Fitting a minibinder to a lipocalin-like domain

Let us begin with a lysine. It sits on a strand of our target, a lipocalin-like domain-containing protein from Orbaceae, and offers a binder two kinds of chemistry: a hydrocarbon stem to lean on and a charged tip for hydrogen bonds. Beside it runs a hydrophobic stretch of phenylalanines and isoleucines, bordered by polar residues.

Here is the target: MKRIVLLGLACFVLFGCGEKKVTEEMLVGNWECTKTEQTAKWKNGTFQDFGEVISEKVLITYKKYDGMLMKGSGDDISKGNWITVSSTVAMQDVKNLGISESFRHYTSSKFEYISDKEYKYTKFIEIVFKGYSEEEQVDRNSRKKHEENCIKVEH

And here is the starting minibinder, 64 residues long: GERRFRVRIKDLQGKELKVVDLTESEVIKMDPKLRDWSADDLAGWFLLVLFEAGYDVKVYVEEI

The two are predicted to dock like this:
């Protein structure tokens, strides 16, 4: 038994727990989603715990248009708020940390496959501006978590 | 004169999605609190606004 085969098996065991992933082809169609948002306020030099969960049900539609996956609502791309999400789907689980002279930020987004008819999408942002008074930082700084738990609608 | 800004929006893979030039007046019309914000601070504000709108992007702003 070669060590390369054993290393390959170990990698499969360690990384194989997410064997299926959310694909553009899976997403095309209509989804009934529960969207939640939580916001953490800045106080006394730090973010507080996340506050109340704000929840709403929405219909989310994905369509292929001009080679790109578009996310939005309604039937007409020209009449709704539609955004391109192909790069988000391609990356699946993205984390981005940035630090400049003006601010630091952390963002993450992640698609989670549950079944061919159910997925979860999570995103998070934290941004802290530098060089401001406590009162100014309350208005400038942000920490937010969004979730979309979606079930495919048969139409 | 009036400050002018070039806003570059890229996807998370580094592909340029949009470049727009804005005057300081146009920025203030979006939100009056942005008066006197630096270009770098504006990049943070645009990042937050685009995140709220559902975009996963990187934002760069320079004064031109």
């Amino acid at each position: 038994m070669k060590r390369i085969v054993l290393l390959g098996l170990a990698c499969f065991v360690l990384f194989g727990c997410g064997e299926k992933k959310v694909t553009e082809e899976m997403l095309v169609g209509n989804w009934e989603c529960t969207k939640t948002e939580q916001t953490a306020k800045w106080k006394n030099g730090t973010f507080q715990d996340f506050g109340e969960v704000i929840s709403e049900k929405v219909l989310i539609t994905y369509k292929k248009y001009d080679g790109m996956l578009m996310k939005g609502s309604g039937d007409d791309i020209s009449k709704g708020n539609w955004i391109t999400v192909s790069s988000t789907v391609a990356m699946q689980d993205v984390k981005n940390l940035g630090i400049s002279e003006s601010f630091r930020h952390y963002t993450s987004s992640k698609f989670e496959y549950i079944s061919d008819k159910e997925y979860k999408y999570t995103k998070f942002i934290e941004i802290v501006f530098k060089g401001y008074s406590e009162e100014e930082q309350v208005d400038r700084n942000s920490r937010k978590k969004h979730e979309e738990n979606c079930i495919k609608v048969e139409h | 004169g009036e400050r002018r800004f070039r806003v570059r929006i890229k996807d998370l893979q580094g592909k340029e999605l949009k470049v727009v030039d804005l005057t300081e007046s146009e920025v203030i019309k979006m939100d009056p609190k942005l008066r006197d914000w630096s270009a770098d601070d504006l990049a943070g504000w645009f990042l937050l606004v685009l995140f709220e709108a559902g975009y996963d992007v990187k934002v760069y702003v320079e004064e031109i």

All structures and binding changes here are computed by a model that assesses each variant's interface; none is measured.

Our lysine is target K123. The binder's second helix lays F51 against it, while its A43, L47 and L48 cover target residues including F103 and I125. Binder loops reach the edges of the site. Each step makes one or more substitutions in the best binder so far, which we call the reference.

We start with D40Y, in the second helix, where the aspartate only grazes target S102 and F103. The prediction is essentially unchanged, so we keep the starting design. The tyrosine rests against S102, but a ring on a small polar residue probably buries little useful surface.

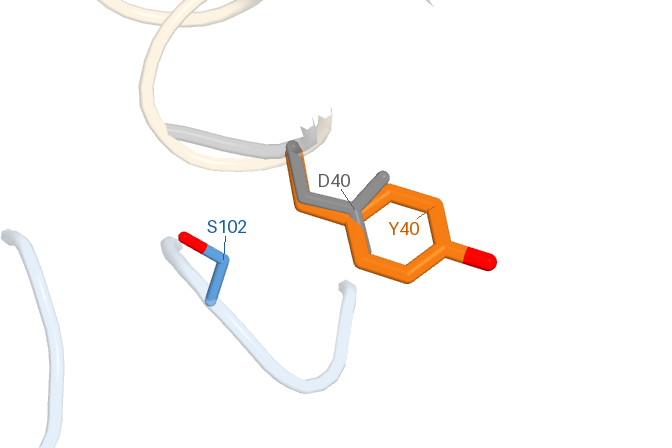
D40Y beside target S102, with the old side chain in gray, the new one in orange and target residues in blue. Each close-up shows one of several predicted models, with close polar atoms joined by dashes; the text counts only contacts that most of the models share.

Y55V replaces a loop tyrosine that lies against target I83. This variant comes out level in the prediction and is set aside. Valine still reaches I83, which suggests that this contact does not require an aromatic ring.

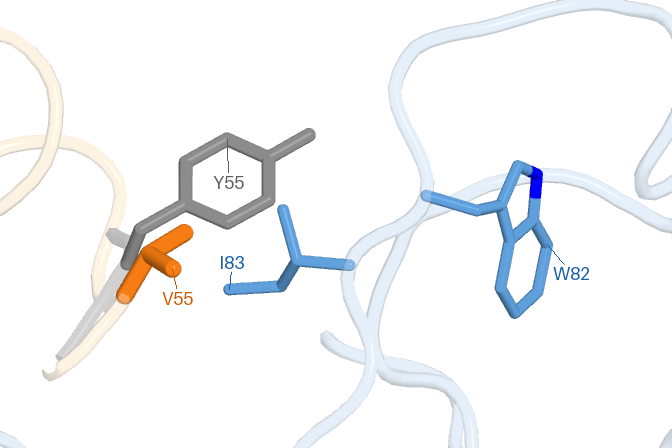
Y55V with target W82 and I83.

Next comes D11S/L12W/A53F. In a binder loop, D11 touches target S87 and L12 touches target V94, while A53, on the second helix, has no steady partner. The predicted effect is negative. The model cannot place this variant reliably, so we have no new contacts to interpret and cannot single out a substitution.

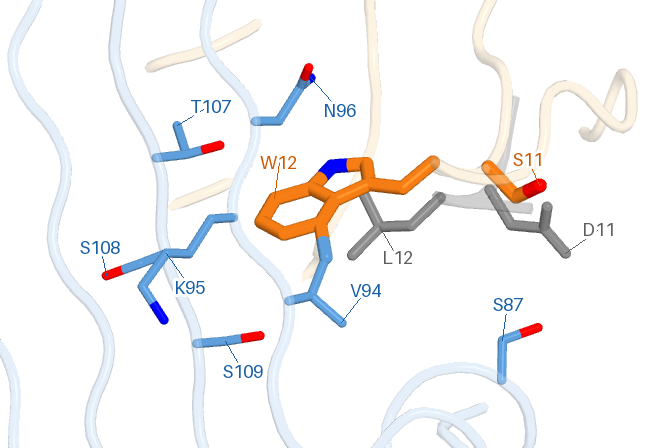
L12W and D11S near target S87, V94 and N96.

D11N turns that same loop aspartate, resting on target S87, into a neutral amide. Predicted binding holds steady, and the reference stays. The asparagine has no stable target contact, so the touch on S87 seems dispensable.

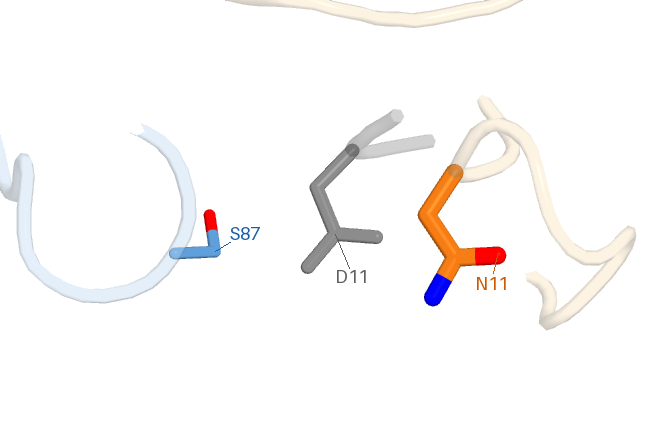
D11N beside target S87.

S38K changes the loop just before the second helix, where the serine brushes target S102. The result is a predicted gain, and this becomes the reference. The lysine itself only skims target Y132. Elsewhere, binder F51 reaches target T107 and the backbone of binder E52 hydrogen-bonds to target K123, while binder residues 11 to 13 lose some contacts. A subtle reseating may be responsible, but the lysine's own contacts do not explain the gain.

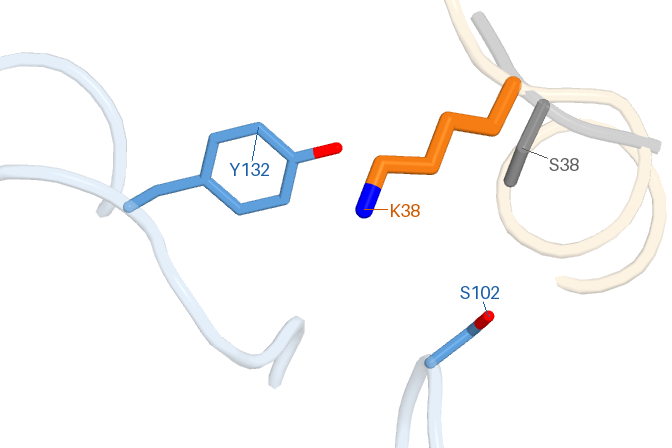
S38K with target S102 and Y132.

Now consider G44Y. This glycine in the second helix faces target F103, I127 and F129, hardly reaching them. The variant is a poorer predicted binder. Tyrosine contacts those residues and hydrogen-bonds to target H105, but binder L47 loses H105, binder D41 loses its packing on target Y132, and binder F51 leaves target T107. The bulky ring may be making its contacts at its neighbours' expense.

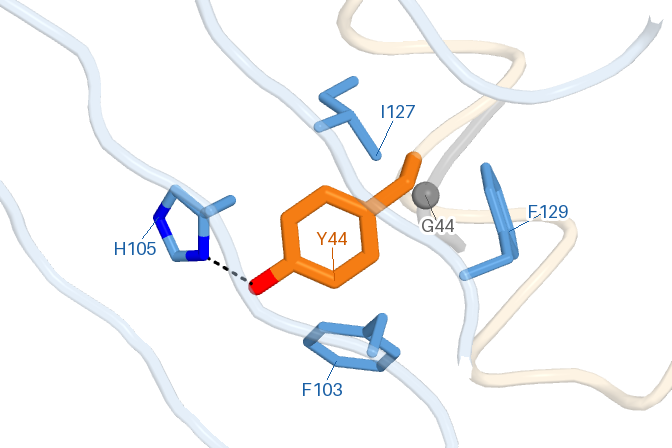
G44Y among target F103, H105, I127 and F129.

With K38F we return to the loop lysine and its faint contact with target Y132. This one comes out behind in the prediction, so lysine stays. Phenylalanine finds no steady partner. An exposed position may simply suit a flexible, charged side chain better, although the contacts offer little evidence.

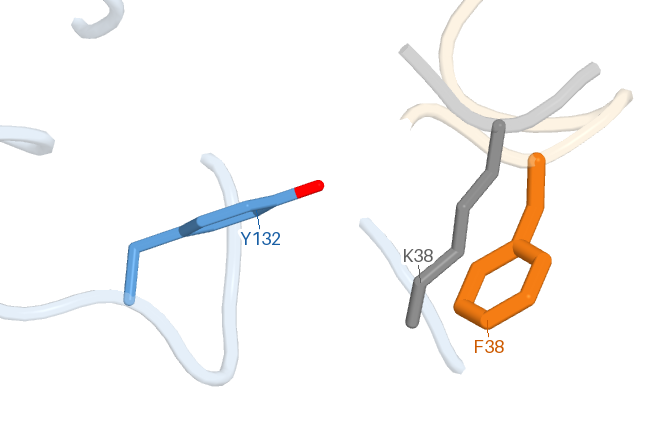
K38F near target Y132.

F51D replaces the helix phenylalanine that lies across target T107, S108, K123, F124 and I125. We see a predicted loss. Aspartate forms a salt bridge with K123, as does binder D56, and it still touches I125, but the rest of the ring's contacts disappear. Pairing with the lysine's charge apparently cannot make up for broad aromatic packing.

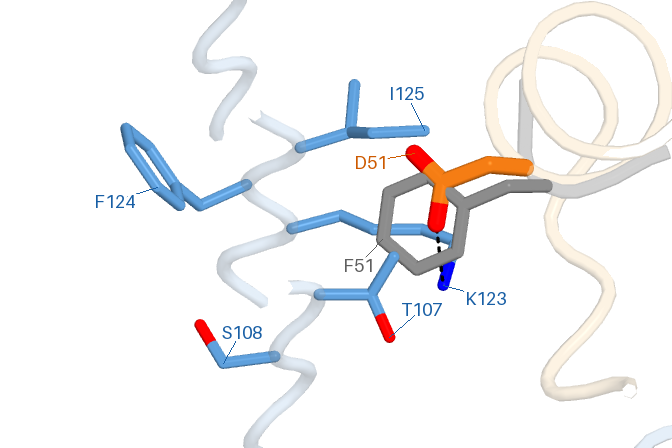
F51D with target T107, S108, K123, F124 and I125.

K33E/F51M/V57A changes that same phenylalanine along with two binder loop residues: K33, which just reaches target D139, and V57, which has no steady contact. The predicted effect is strongly negative, and no reliable bound arrangement emerges. Losing the ring may contribute, but we cannot separate that from the charge reversal or the smaller residue at 57.

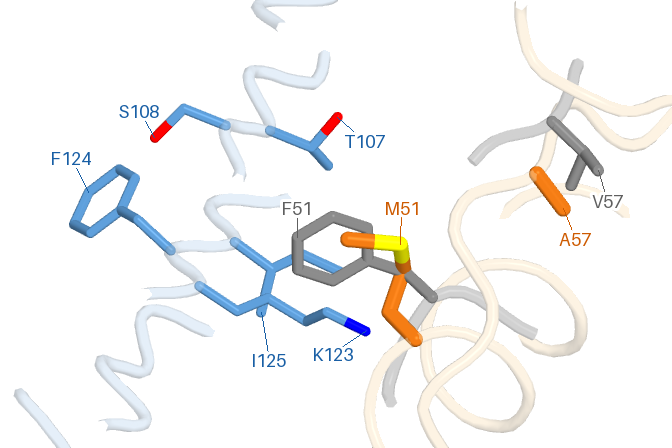
F51M and V57A, with target residues including K123, F124 and I125.

L12S shortens a loop leucine that, in the current reference, leans on target N96. The substitution is predicted to weaken binding. Serine touches target V94 instead, while binder F51 loses target T107 and binder E52 loses its backbone bond to target K123. Leucine's larger nonpolar surface may help seat this edge of the binder.

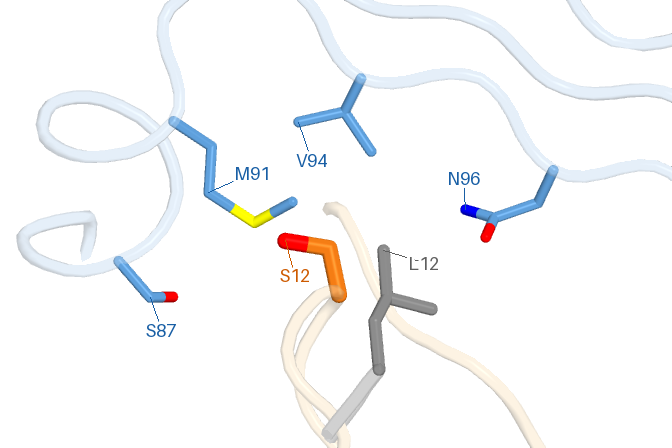
L12S near target S87, M91, V94 and N96.

L12Y/F51R/D56L alters the leucine on target N96, the phenylalanine beside target K123, and a loop aspartate that hydrogen-bonds to target T88 and S109 and touches V94. The predicted loss is large. The binder shifts: arginine hydrogen-bonds to target N96 and T107 and touches I125, while the new tyrosine and leucine scarcely meet the target. Removing both aromatic packing and polar anchoring plausibly unseats it, though the individual shares are unknown.

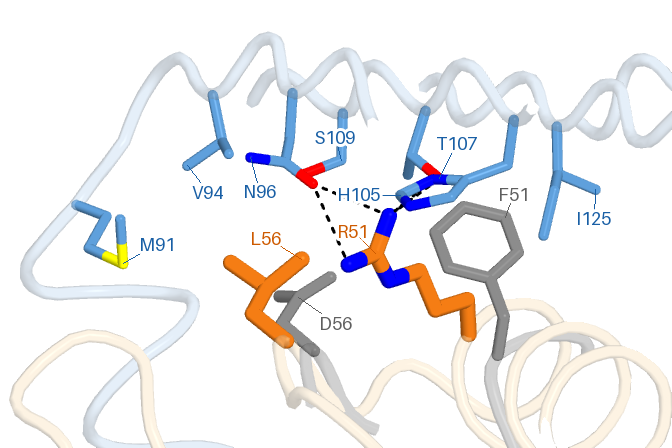
F51R and D56L, with target residues including M91, N96, T107 and I125.

Our reference still carries only S38K when G44A adds a methyl group to the glycine hovering over target F103, I127 and F129. The predicted effect is positive, and alanine is carried forward. It now sits snugly against those hydrophobic side chains, with some contacts traded elsewhere. Set beside the tyrosine result, this suggests a shallow gap with room for a methyl but too little for a ring. Alanine also favors a helix more than glycine does.

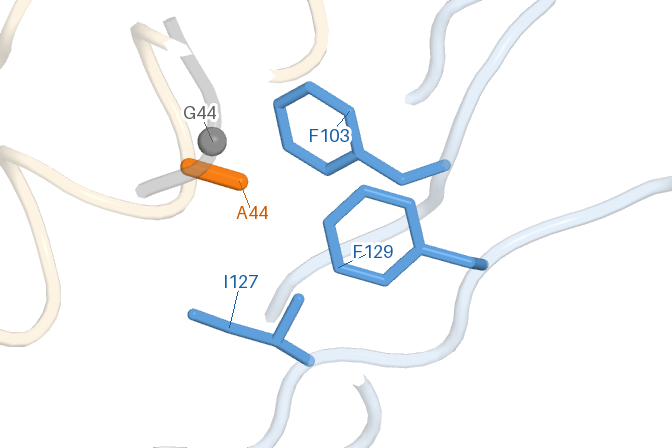
G44A facing target F103, I127 and F129.

F51W enlarges the ring that, in this reference, contacts target K123, F124, I125, K144 and H146. The variant is a better predicted binder and takes over as the reference. Tryptophan keeps those partners, adds target T107 and hydrogen-bonds to the backbone of F124, while its own backbone bonds to K123. Farther along, binder D40 gains hydrogen bonds to target S102. The indole likely suits this spot because it combines a broad face with an NH donor that phenylalanine lacks.

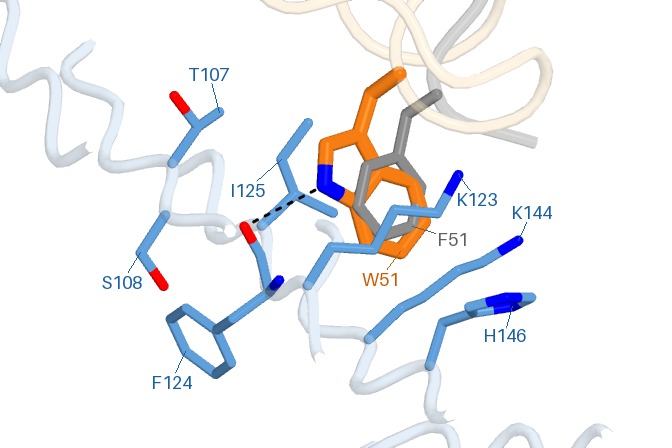
F51W among target T107, K123, F124, I125, K144 and H146.

Y55E/D56N/K58E takes us past the helix. In the binder's loop, Y55 touches target I83 and D56 hydrogen-bonds to target T88 and S109; on its third strand, K58 rests against target N96. The combination comes out ahead in the prediction, and all three are kept. E55 and N56 preserve their predecessors' contacts, while E58 hydrogen-bonds to target N96 and H105. Those new bonds are a plausible explanation, but no variant isolates K58E.

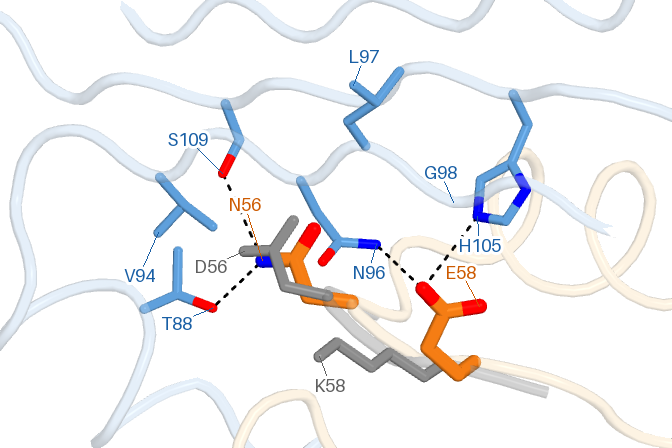
D56N and K58E, with target residues including T88, N96, H105 and S109.

D41E lengthens a well-connected helix aspartate, which hydrogen-bonds to target S102 and Y132, lies against F129 and Y132, and forms a salt bridge with target R140. The predicted effect is neutral, so aspartate remains. Glutamate retains the salt bridge and the bond to Y132, suggesting that either length can deliver the carboxylate.

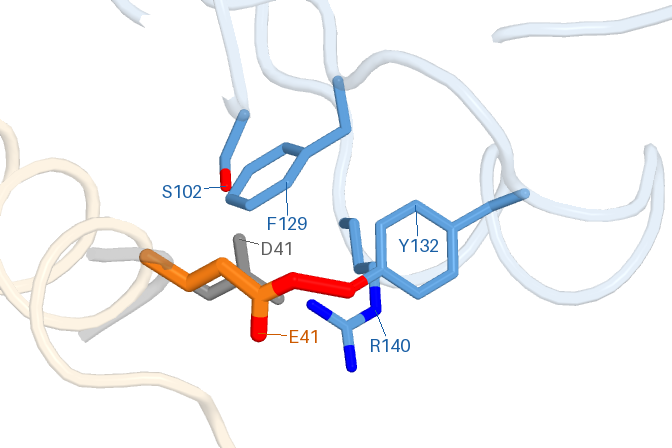
D41E with target S102, F129, Y132 and R140.

A53L enlarges a helix alanine at the fringe of target I83 and K123. The prediction hardly moves, and we stay with alanine. Leucine makes the same glancing contacts, so its extra bulk probably lies outside the interface.

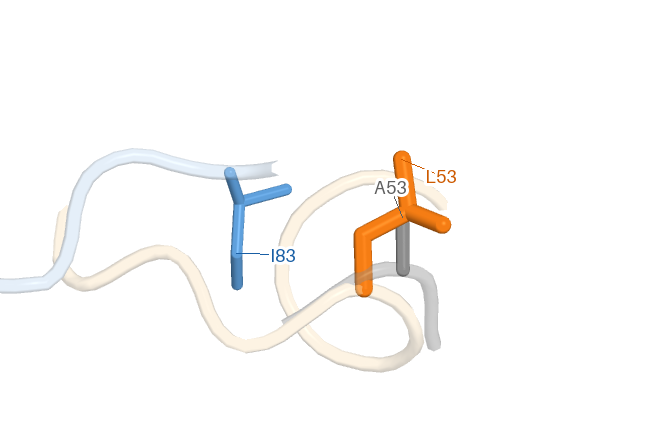
A53L near target I83.

E55N removes the charge from the loop glutamate lying against target I83. There is no clear predicted gain or loss, and the reference stands. Asparagine only grazes I83. Together with the earlier valine, this points to a tolerant position.

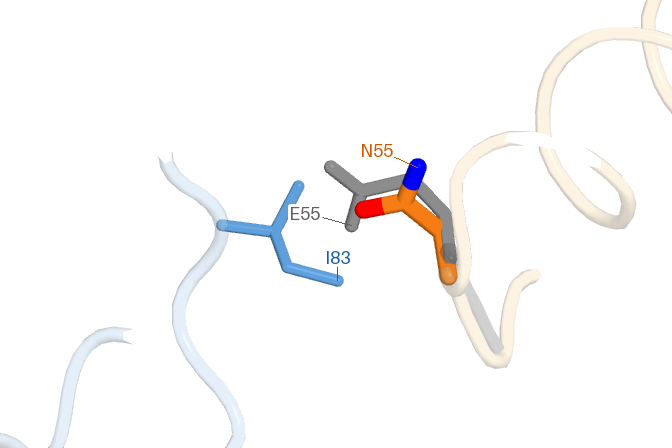
E55N beside target I83.

D40Q replaces a helix aspartate that by now hydrogen-bonds to target S100 and to both the side chain and backbone of target S102. Predicted binding is about the same, and aspartate is retained. Glutamine gives up those bonds and merely brushes target S102 and F103. Hydrogen bonds at an exposed rim may be worth little, since water can supply them too.

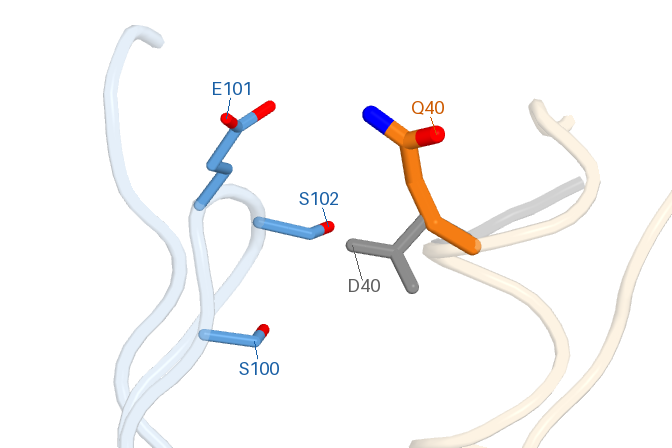
D40Q with target S100, E101 and S102.

A43V puts a branched side chain where a helix alanine meets target F103. The variant falls behind in the prediction. Valine still touches F103, but binder W37 loses target F129 and R140, and binder D41 loses its hydrogen bond to target S102. Other contacts form, yet the added bulk probably disturbs how this end of the helix sits.

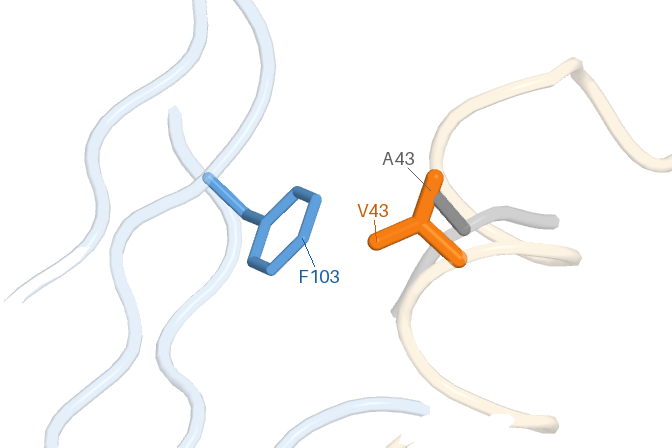
A43V against target F103.

The best design overall therefore carries S38K/G44A/F51W/Y55E/D56N/K58E, and it is a far better predicted binder than the start, with a confidently modelled interface.

Its sequence is: GERRFRVRIKDLQGKELKVVDLTESEVIKMDPKLRDWKADDLAAWFLLVLWEAGENVEVYVEEI

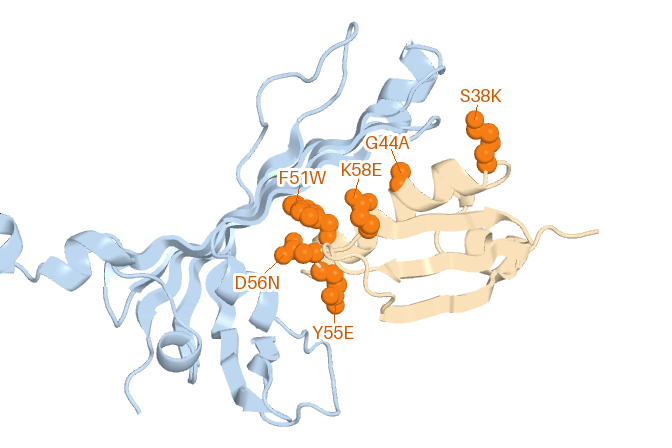
The whole final complex, with the target in pale blue, the binder in pale orange and side chains that differ from the start as orange spheres.

So what does this target want? The predictions favor a helix lying close along its hydrophobic strands. At binder position 51 they favor a large aromatic, with tryptophan the best of those tried, covering target K123, F124 and I125. At binder positions 43 and 44, over target F103 and its neighbours, they favor alanine. Binder L47 and L48 cover target I125, and binder W37 rests on target F129 and R140, although these three were never varied.

Around that core, the favored design has an acidic residue at 41 for target R140 and Y132, a polar residue at 56 for target T88 and S109, and glutamate at 58 for target N96 and H105, the latter two tested only in combinations. Leucine at 12 and lysine at 38 are also preferred, for less clear reasons, while positions 11, 40, 53 and 55 tolerate the single substitutions tried. The predictions argue against extra bulk at 43, a large ring at 44, serine at 12, phenylalanine at 38, and trading the aromatic at 51 for a charge, even one that pairs with the target's lysine.